Nanobody variants against a DUF4265 domain-containing protein

The target, a DUF4265 domain-containing protein from Pseudomonadota: MEKIAFALDIDGDWPPVATEHVWCEKTGSVYELHNAPFFIQCLALGDKFTAEPDPVNGCIFDFVVVEPSGHSLAWIIERAGLKFDDHAHELSSLGLRVEGFPRFDLFAVDVPASVDSDAVNALMDRLESLGFALAFPVWRH

The starting nanobody: QLQLVESGGGLVQAGGSMRLSCAASRNIDAYNVGWHRQAPGKQRELVAKIKRDGTNYADSVKGRFTISRDNTKNTVYLQMNSLKVEDTAVYYCAAYSEFQEKTYWGQGTQVTVSS

A model of the two together, with the target as the first chain:
């Protein structure tokens, strides 16, 4: 299990950081992602990918997914007057895993491949209707 | 600095087909993407958009137009079939960032449908 840094492509003020560190398991030349990212696009928990970390700074600038896990990834920002914690039981009851980044009012939501598509899509629609800002960098459901 | 570049527009006879492409300068998986159009003397209107779990179309194009995306190429397409003179407009690609609350627009591509 290794902590790997990804270089992020900032456009204006988003993402608010230049790198993101994630946990990966490396087997030969292949990495497997072991946590849901907050800013890295195109990777979901359990995805296997290849990359060549920069020889000077060790960051990944480019990667190729070689085996998708079937997981989906959603990003949720709390807007003023909303509390995501009020909905945490609903997500966990579907088997979703949620990690918070309180500094940015941001949550990363892992959606395991086995989760019912209609149920998770209905949940996401409900959160949007309540006023949460959602993005779906990886959506396989 | 997301940039969107449309291509594929031109002149087509009524009843014909045309495919528009929109190339993005970076990954757009986390964006809500769509096509808009503006005919002379009219307001820009939504034509089609693609979201997490579906597509949405203006009533005037349902059944004739299909939006799609190829995330491996950072490209969004609009397949336009059974074209009508009323479809004549400048077509704009758009990508909306929920987190920045900002819409990025392409420069547009002209579609002209002749009878």
């Amino acid at each position: 299990m290794e902590k790997i840094a990804f270089a992020l492509d900032i456009d204006g003020d988003w993402p608010p950081v230049a790198t993101e560190h994630v946990w990966c398991e490396k087997t030969g030349s292949v990495y497997e992602l072991h946590n849901a990212p907050f800013f890295i696009q195109c990777l979901a928990l359990g995805d296997k990918f290849t990359a060549e970390p920069d020889p000077v700074n060790g960051c990944i600038f480019d990667f190729v997914v070689v085996e998708p896990s079937g997981h989906s990834l959603a990003w949720i920002i709390e807007r003023a007057g909303l509390k995501f914690d009020d909905h945490a039981h609903e997500l966990s009851s579907l088997g979703l895993r949620v990690e918070g980044f309180p500094r940015f009012d941001l949550f990363a939501v892992d959606v395991p491949a086995s989760v019912d598509s209609d149920a998770v899509n209905a949940l996401m629609d409900r959160l949007e209707s309540l006023g949460f800002a959602l993005a779906f960098p990886v959506w396989r459901h | 600095q997301l940039q969107l570049v449309e291509s594929g527009g031109g002149l087509v006879q009524a009843g014909g087909s045309m495919r528009l492409s929109c190339a993005a300068s970076r990954n757009i998986d986390a964006y809500n993407v769509g096509w808009h159009r503006q005919a002379p003397g009219k307001q820009r209107e939504l034509v089609a958009k693609i979201k997490r779990d579906g597509t949405n179309y203006a009533d005037s194009v349902k059944g004739r137009f299909t939006i799609s995306r190829d995330n491996t190429k950072n490209t969004v397409y609009l397949q336009m079939n059974s074209l009508k003179v009323e479809d004549t407009a400048v077509y704009y690609c758009a990508a909306y960032s929920e987190f920045q609350e900002k819409t990025y627009w392409g420069q547009g591509t002209q579609v002209t449908v002749s009878s």

The site on the target has a hydrophobic centre that includes Trp14, Trp75, Ile77, Ala135 and Pro137. Around it lie an acidic loop (Asp9 to Asp13), Gln41, Arg79 and a helix bearing Asn121, Met124, Asp125 and Glu128. The binder's CDR3 covers the centre, CDR2 faces the helix, and CDR1 reaches Pro137 and the acidic loop.

All structures and binding effects here are computer predictions, not measurements. Numbering is sequential along each chain and follows no antibody scheme. Each round mutates the current lead, initially the starting nanobody, and is compared with it.

1. Q: What does A30M + R52W, in CDR1 and CDR2, do to binding?

A: Predicted affinity falls, and the starting design remains the current lead. Binder Ala30 rests on target Pro137. Binder Arg52 forms salt bridges with the target's Asp125 and Glu128, hydrogen-bonds to Asn121, and lies against Met124, Phe136 and Trp139. Tryptophan cannot supply that charge, which may matter, but the variant has no reliable pose and the two mutations cannot be separated.

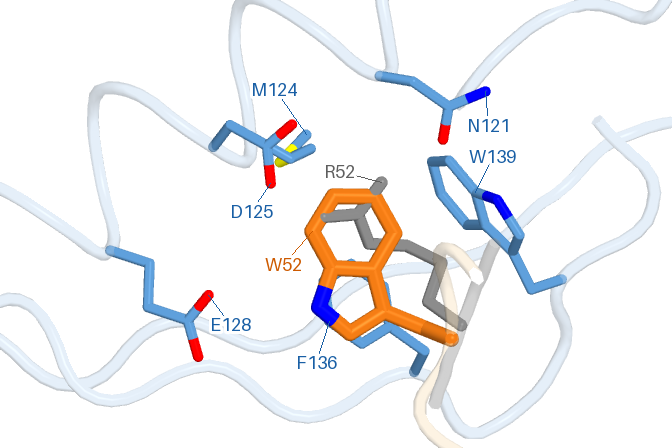
R52W beside target Asn121, Asp125, Glu128 and Trp139, with the old side chain gray, the new one orange and target residues blue. Only one of the repeated predictions is pictured each time, with dashes for its possible hydrogen bonds; only those that persist from model to model count as bonds in the text.

2. Q: How does D29A in CDR1 fare?

A: Predicted affinity rises sharply, making this the current lead. Binder Asp29 leans on target Pro137, whereas Ala29 uses its backbone to hydrogen-bond to target Gln41. Binder Asn27 and Ala30 also engage Gln41, and binder Arg26 gains a hydrogen bond to the backbone of target Ile10. A small, uncharged side chain probably lets the whole loop settle against the target.

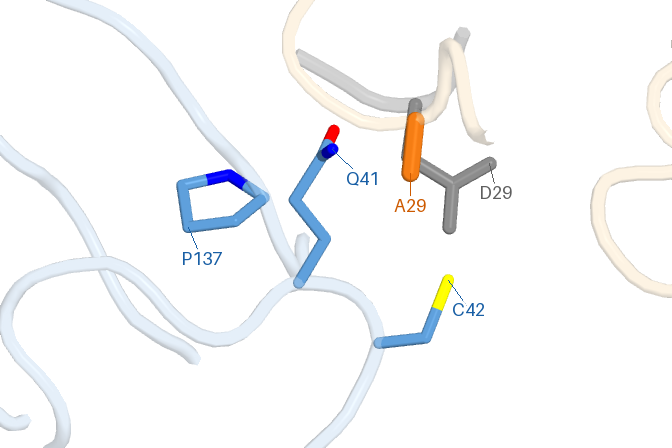
D29A with target Gln41, Cys42 and Pro137.

3. Q: What follows from R52V + D53T, both in CDR2?

A: The variant is predicted to bind worse and is dropped. Binder Val52 still touches target Phe136 and Trp139 but loses arginine's bonds to the helix, while binder Thr53 meets target Met124 and Asp125. CDR1 also loses hydrogen bonds to target Ile10 and Gln41. New salt bridges, from binder Lys51 to target Glu128 and binder Glu98 to target Arg79, apparently do not compensate.

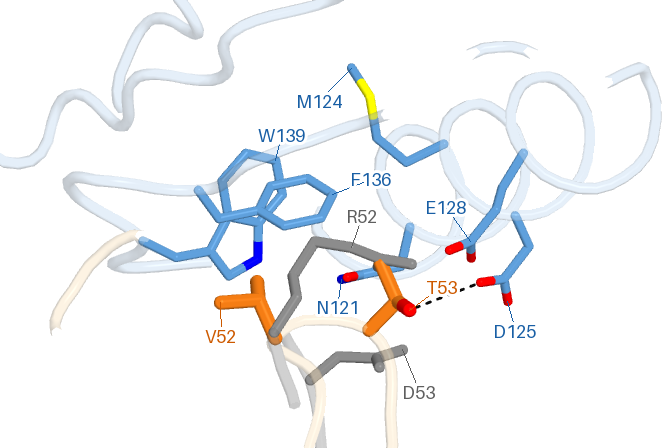
R52V + D53T with target Met124, Asp125, Glu128, Phe136 and Trp139.

4. Q: What is the effect of D53L in CDR2?

A: Predicted binding is essentially unchanged, so Asp53 stays. Both side chains touch target Asn121, and leucine removes a negative charge close to target Asp125. That repulsion seems to cost little, or leucine brings an offsetting cost.

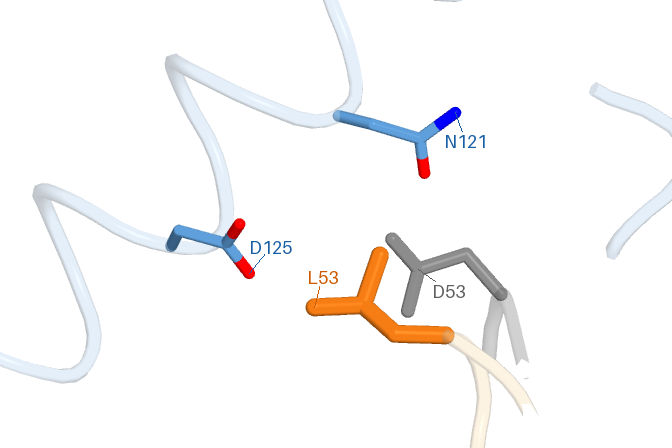
D53L with target Asn121 and Asp125.

5. Q: How does I28R + R52S, in CDR1 and CDR2, compare?

A: It is far less likely to bind, by the model, and is set aside. Binder Ile28 only grazes target Gln41, whereas Arg52 is extensively engaged with the target's helix. Serine has neither arginine's reach nor its charge, though arginine at 28 could also disturb CDR1. The variant cannot be placed with confidence, so its contacts are unknown.

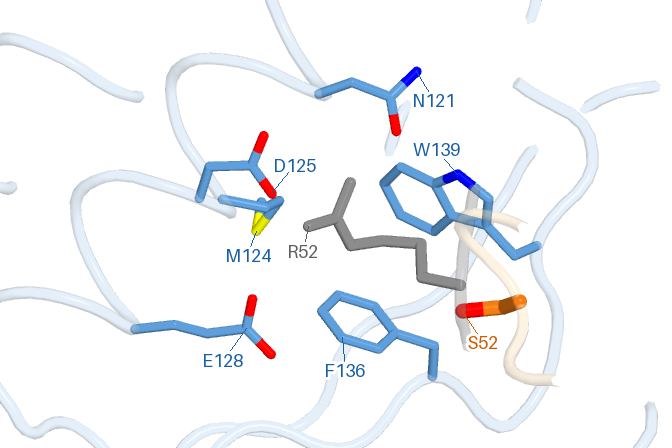
R52S laid onto the earlier design's pose, with target Asn121, Asp125, Glu128 and Trp139.

6. Q: What happens with F99I + Q100T in CDR3?

A: Predicted binding is improved, and both mutations join the current lead. Binder Ile99 keeps phenylalanine's contacts with target Trp14, Ile77 and Ala135, gives up Trp75 and Leu106, and adds a backbone hydrogen bond to Arg79. Binder Thr100 stays on target Trp14 without glutamine's hydrogen bonds to Asp11 and Asp13. The smaller, branched pair may seat CDR3 more comfortably, but neither mutation can be credited alone.

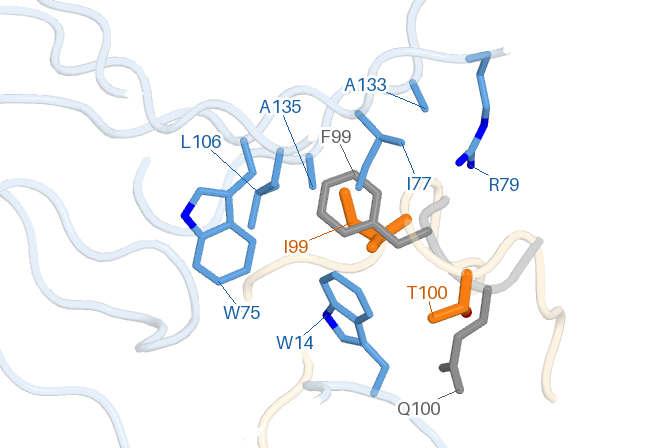
F99I + Q100T with target Trp14, Trp75, Ile77, Arg79 and Ala135.

7. Q: What does D53L do alongside the altered CDR3?

A: Predicted affinity again holds about level, and the mutation is not kept. Binder Leu53 touches target Asn121 and removes the like charge near target Asp125, with no evident benefit in either background.

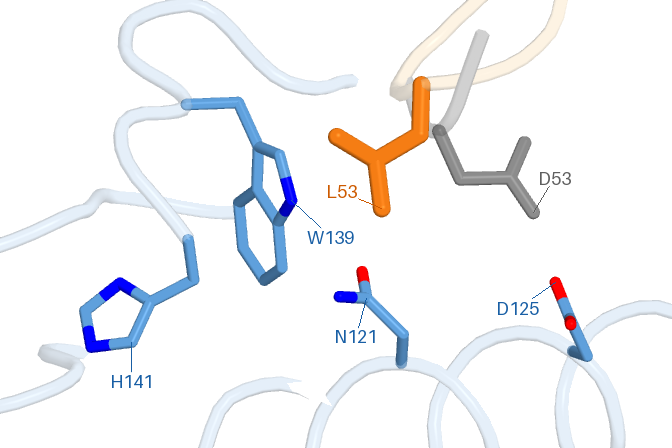
D53L with target Asn121, Asp125, Trp139 and His141.

8. Q: Where does R52I + Y104R, in CDR2 and CDR3, leave the design?

A: Predicted affinity is much lower, and the current lead stands. Binder Ile52 retains contact with target Phe136 and Trp139 but none with the helix. At binder position 104, a salt bridge replaces tyrosine's hydrogen bond to target Asp11, and binder Ile99 loses its backbone bond to target Arg79. As in round 3, hydrophobic contact at 52 seems a poor substitute for arginine's polar bonds.

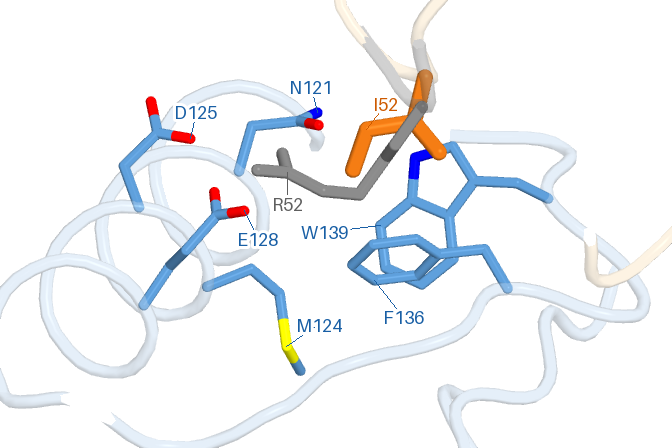
R52I with target Asp125, Glu128, Phe136 and Trp139.

9. Q: What comes of A29T + T100F, in CDR1 and CDR3?

A: Predicted binding is greatly reduced, so neither is kept. Binder Thr29 presses on target Cys42 and Pro137 in place of alanine's backbone bond to Gln41, and binder Arg26 loses its bond to target Ile10. Binder Phe100 lies on target Trp14, as threonine does. Extra bulk at 29 may displace CDR1, although the larger residue at 100 could contribute.

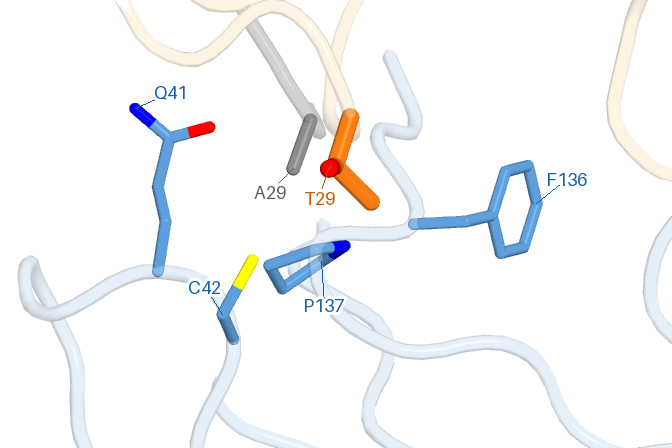
A29T with target Gln41, Cys42 and Pro137.

10. Q: How does the binder respond to A30I + T100M, in the same two loops?

A: Predicted affinity falls, and the pair is discarded. Binder Ile30 adds target Trp14 and Ala135 to alanine's contacts with Gln41, Trp75 and Pro137, while binder Met100 reaches target Asp11 as well as Trp14. However, binder positions 27 and 30 both lose their backbone hydrogen bonds to Gln41. The added packing may come at the expense of CDR1's fit.

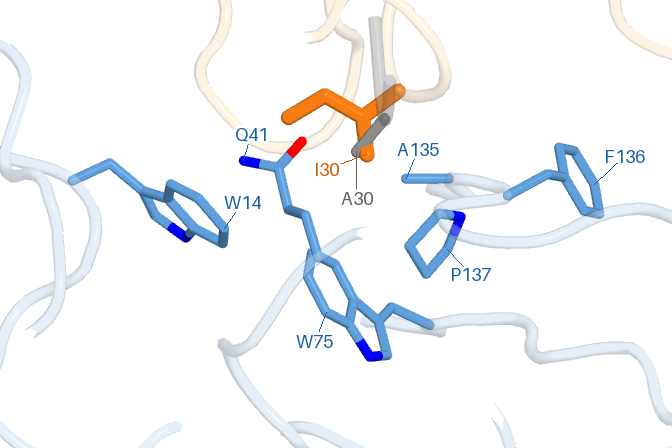
A30I with target Trp14, Gln41, Trp75, Ala135 and Pro137.

11. Q: What about N27L + I99A, in CDR1 and CDR3?

A: By the model, this variant is much less likely to bind, and it is dropped. In the current lead, binder Asn27 sits against target Gln41 and binder Ile99 against target Trp14, Ile77 and Ala135. Alanine would probably leave that hydrophobic patch underfilled, and leucine may suit polar Gln41 poorly. No dependable pose is available to check either idea.

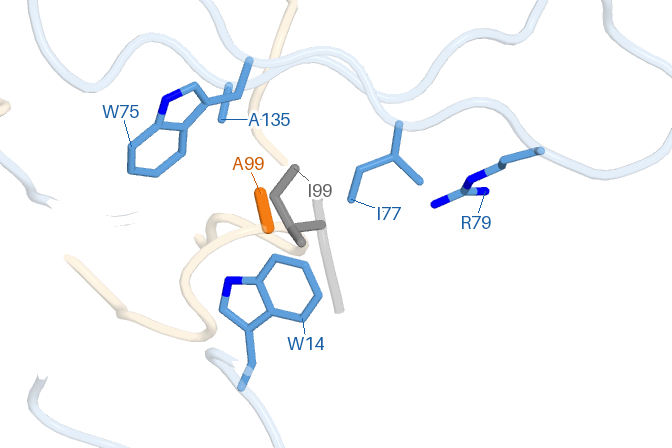
I99A with target Trp14, Trp75, Ile77 and Ala135.

12. Q: What is the result of A29M + E98Q, in CDR1 and CDR3?

A: Predicted affinity falls steeply, leaving the current lead in place. Binder Met29 rests on target Pro137, and the backbone bonds from binder positions 27 and 29 to target Gln41 disappear. Binder Gln98 keeps glutamate's contacts with target Arg79 and Leu134 and adds hydrogen bonds to Glu128 and the Leu134 backbone. The lost contacts cluster in CDR1, which again suggests a problem with bulk at 29.

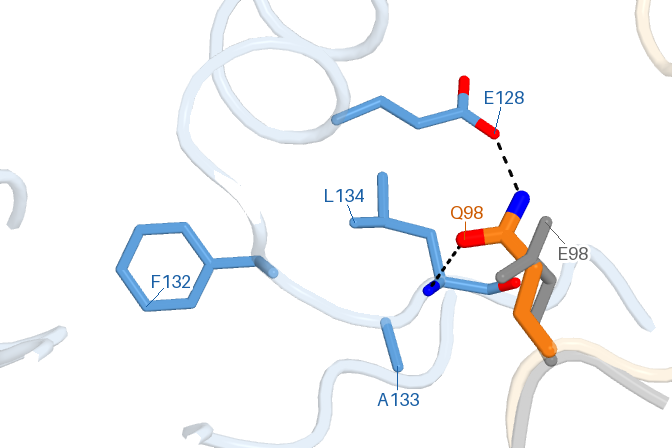
E98Q with target Glu128, Ala133 and Leu134.

13. Q: What does R52Q in CDR2 do by itself?

A: The variant is predicted to bind far worse, so Arg52 stays. No trustworthy pose emerges. Glutamine can form hydrogen bonds, but it is shorter than arginine and cannot make salt bridges with target Asp125 and Glu128. This single mutation isolates the importance of binder Arg52, which likely rests on both charge and reach.

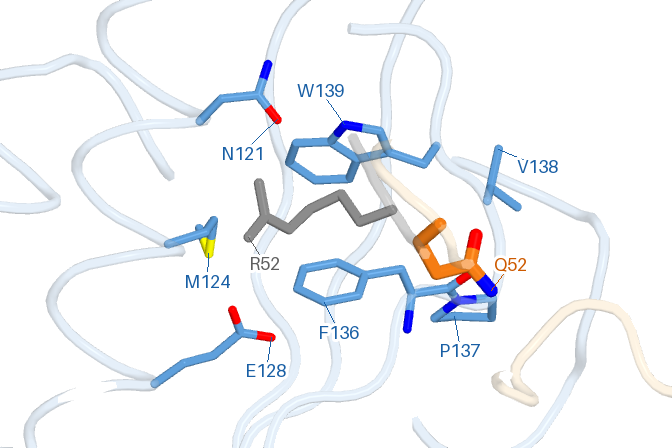
R52Q laid onto the earlier design's pose, with target Asn121, Met124, Glu128 and Trp139.

14. Q: How does D53F + E101I, in CDR2 and CDR3, turn out?

A: Predicted binding is strongly reduced, and neither is retained. Binder Phe53 touches target Asn121 and removes the charge near Asp125, while binder Ile101, like glutamate, only brushes target Arg79. Elsewhere, binder Ala29 loses its bond to target Gln41, and binder Glu98 comes off target Leu134. These modest changes do not clearly explain so large a fall.

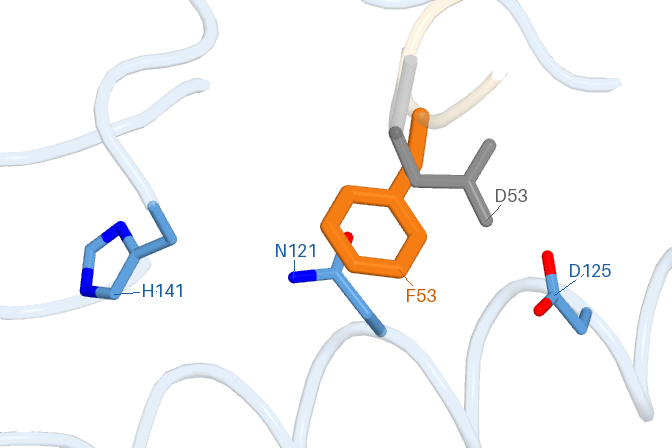
D53F with target Asn121, Asp125 and His141.

15. Q: What does G54I + E98Q, in CDR2 and CDR3, yield?

A: Predicted affinity is about the same, and the current lead is kept. Binder Ile54 just reaches target Asn121, where glycine has no steady contact. Binder Gln98 again bonds to target Glu128 and Leu134, but Glu128 switches its salt bridge from binder Arg52 to Lys51, so gains and losses may cancel. That E98Q is tolerated here points toward A29M as the main liability in round 12.

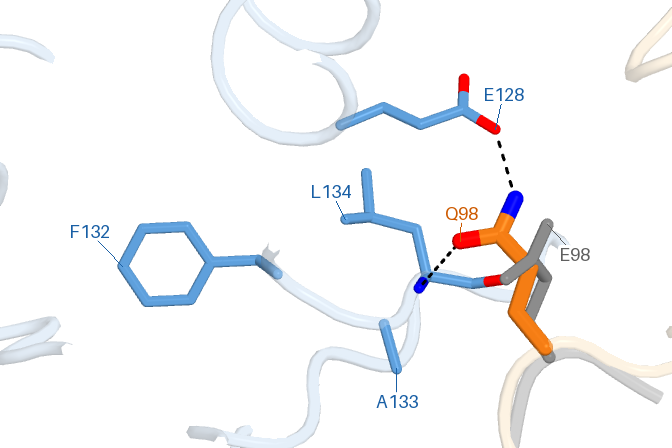
E98Q with target Glu128, Phe132, Ala133 and Leu134.

16. Q: What happens with R26Q + Y104A, in CDR1 and CDR3?

A: Predicted affinity is higher, and this becomes the current lead. Binder Gln26 still touches target Asp9 but lacks arginine's salt bridge to it and its contacts with Ile10 and Asp11. Binder Ala104 gives up tyrosine's hydrogen bond to Asp11, against which the binder's framework Leu2 now packs. The contacts do not readily explain the gain, and neither mutation is tested alone.

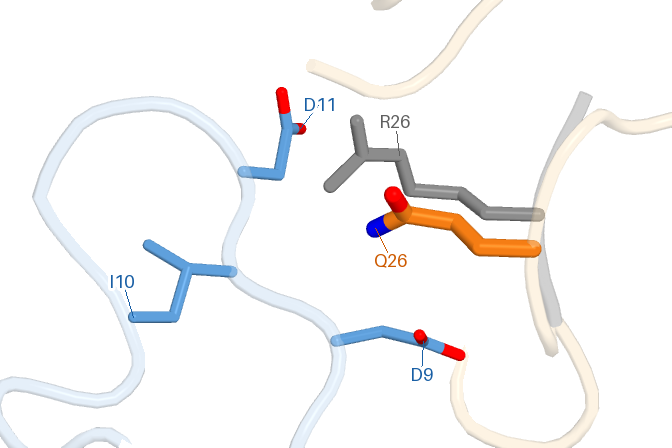
R26Q with target Asp9, Ile10 and Asp11.

The best design overall carries R26Q + D29A + F99I + Q100T + Y104A and is predicted to bind far better than the start, with a confidently modelled interface.

Its sequence: QLQLVESGGGLVQAGGSMRLSCAASQNIAAYNVGWHRQAPGKQRELVAKIKRDGTNYADSVKGRFTISRDNTKNTVYLQMNSLKVEDTAVYYCAAYSEITEKTAWGQGTQVTVSS

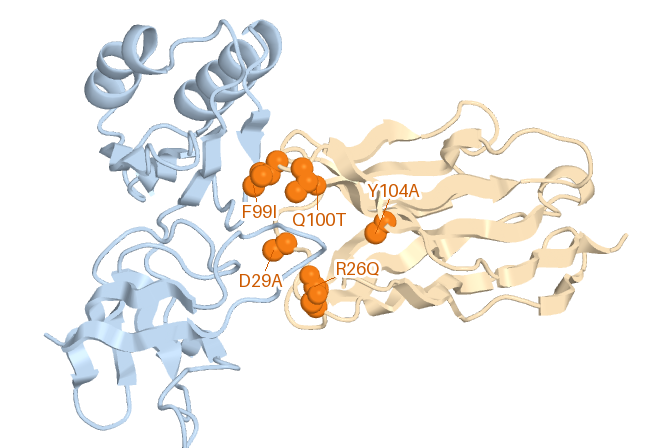
The whole final complex, with the target pale blue, the binder pale orange and side chains that differ from the start as orange spheres.

What does this target want from a binder? The predictions favor three anchors. The first is arginine at binder position 52, long enough to lie along target Met124, Phe136 and Trp139 and charged to pair with Asp125 and Glu128. The second is a compact CDR1, with alanine at 29 and 30, whose backbone joins that of Asn27 in bonding to target Gln41. The third is a hydrophobic side chain at 99 against target Trp14, Trp75, Ile77 and Ala135, best seen as isoleucine paired with threonine at 100.

The predictions argue against replacing binder Arg52 and, less directly because the mutations come in pairs, against enlarging 29, 30 or 100 or trimming 99 to alanine. Leucine at 53 offers no predicted benefit, and the polar bonds from binder positions 26 and 104 to the acidic loop appear dispensable. Added contacts are not favored when they come at the cost of CDR1's backbone bonds to Gln41.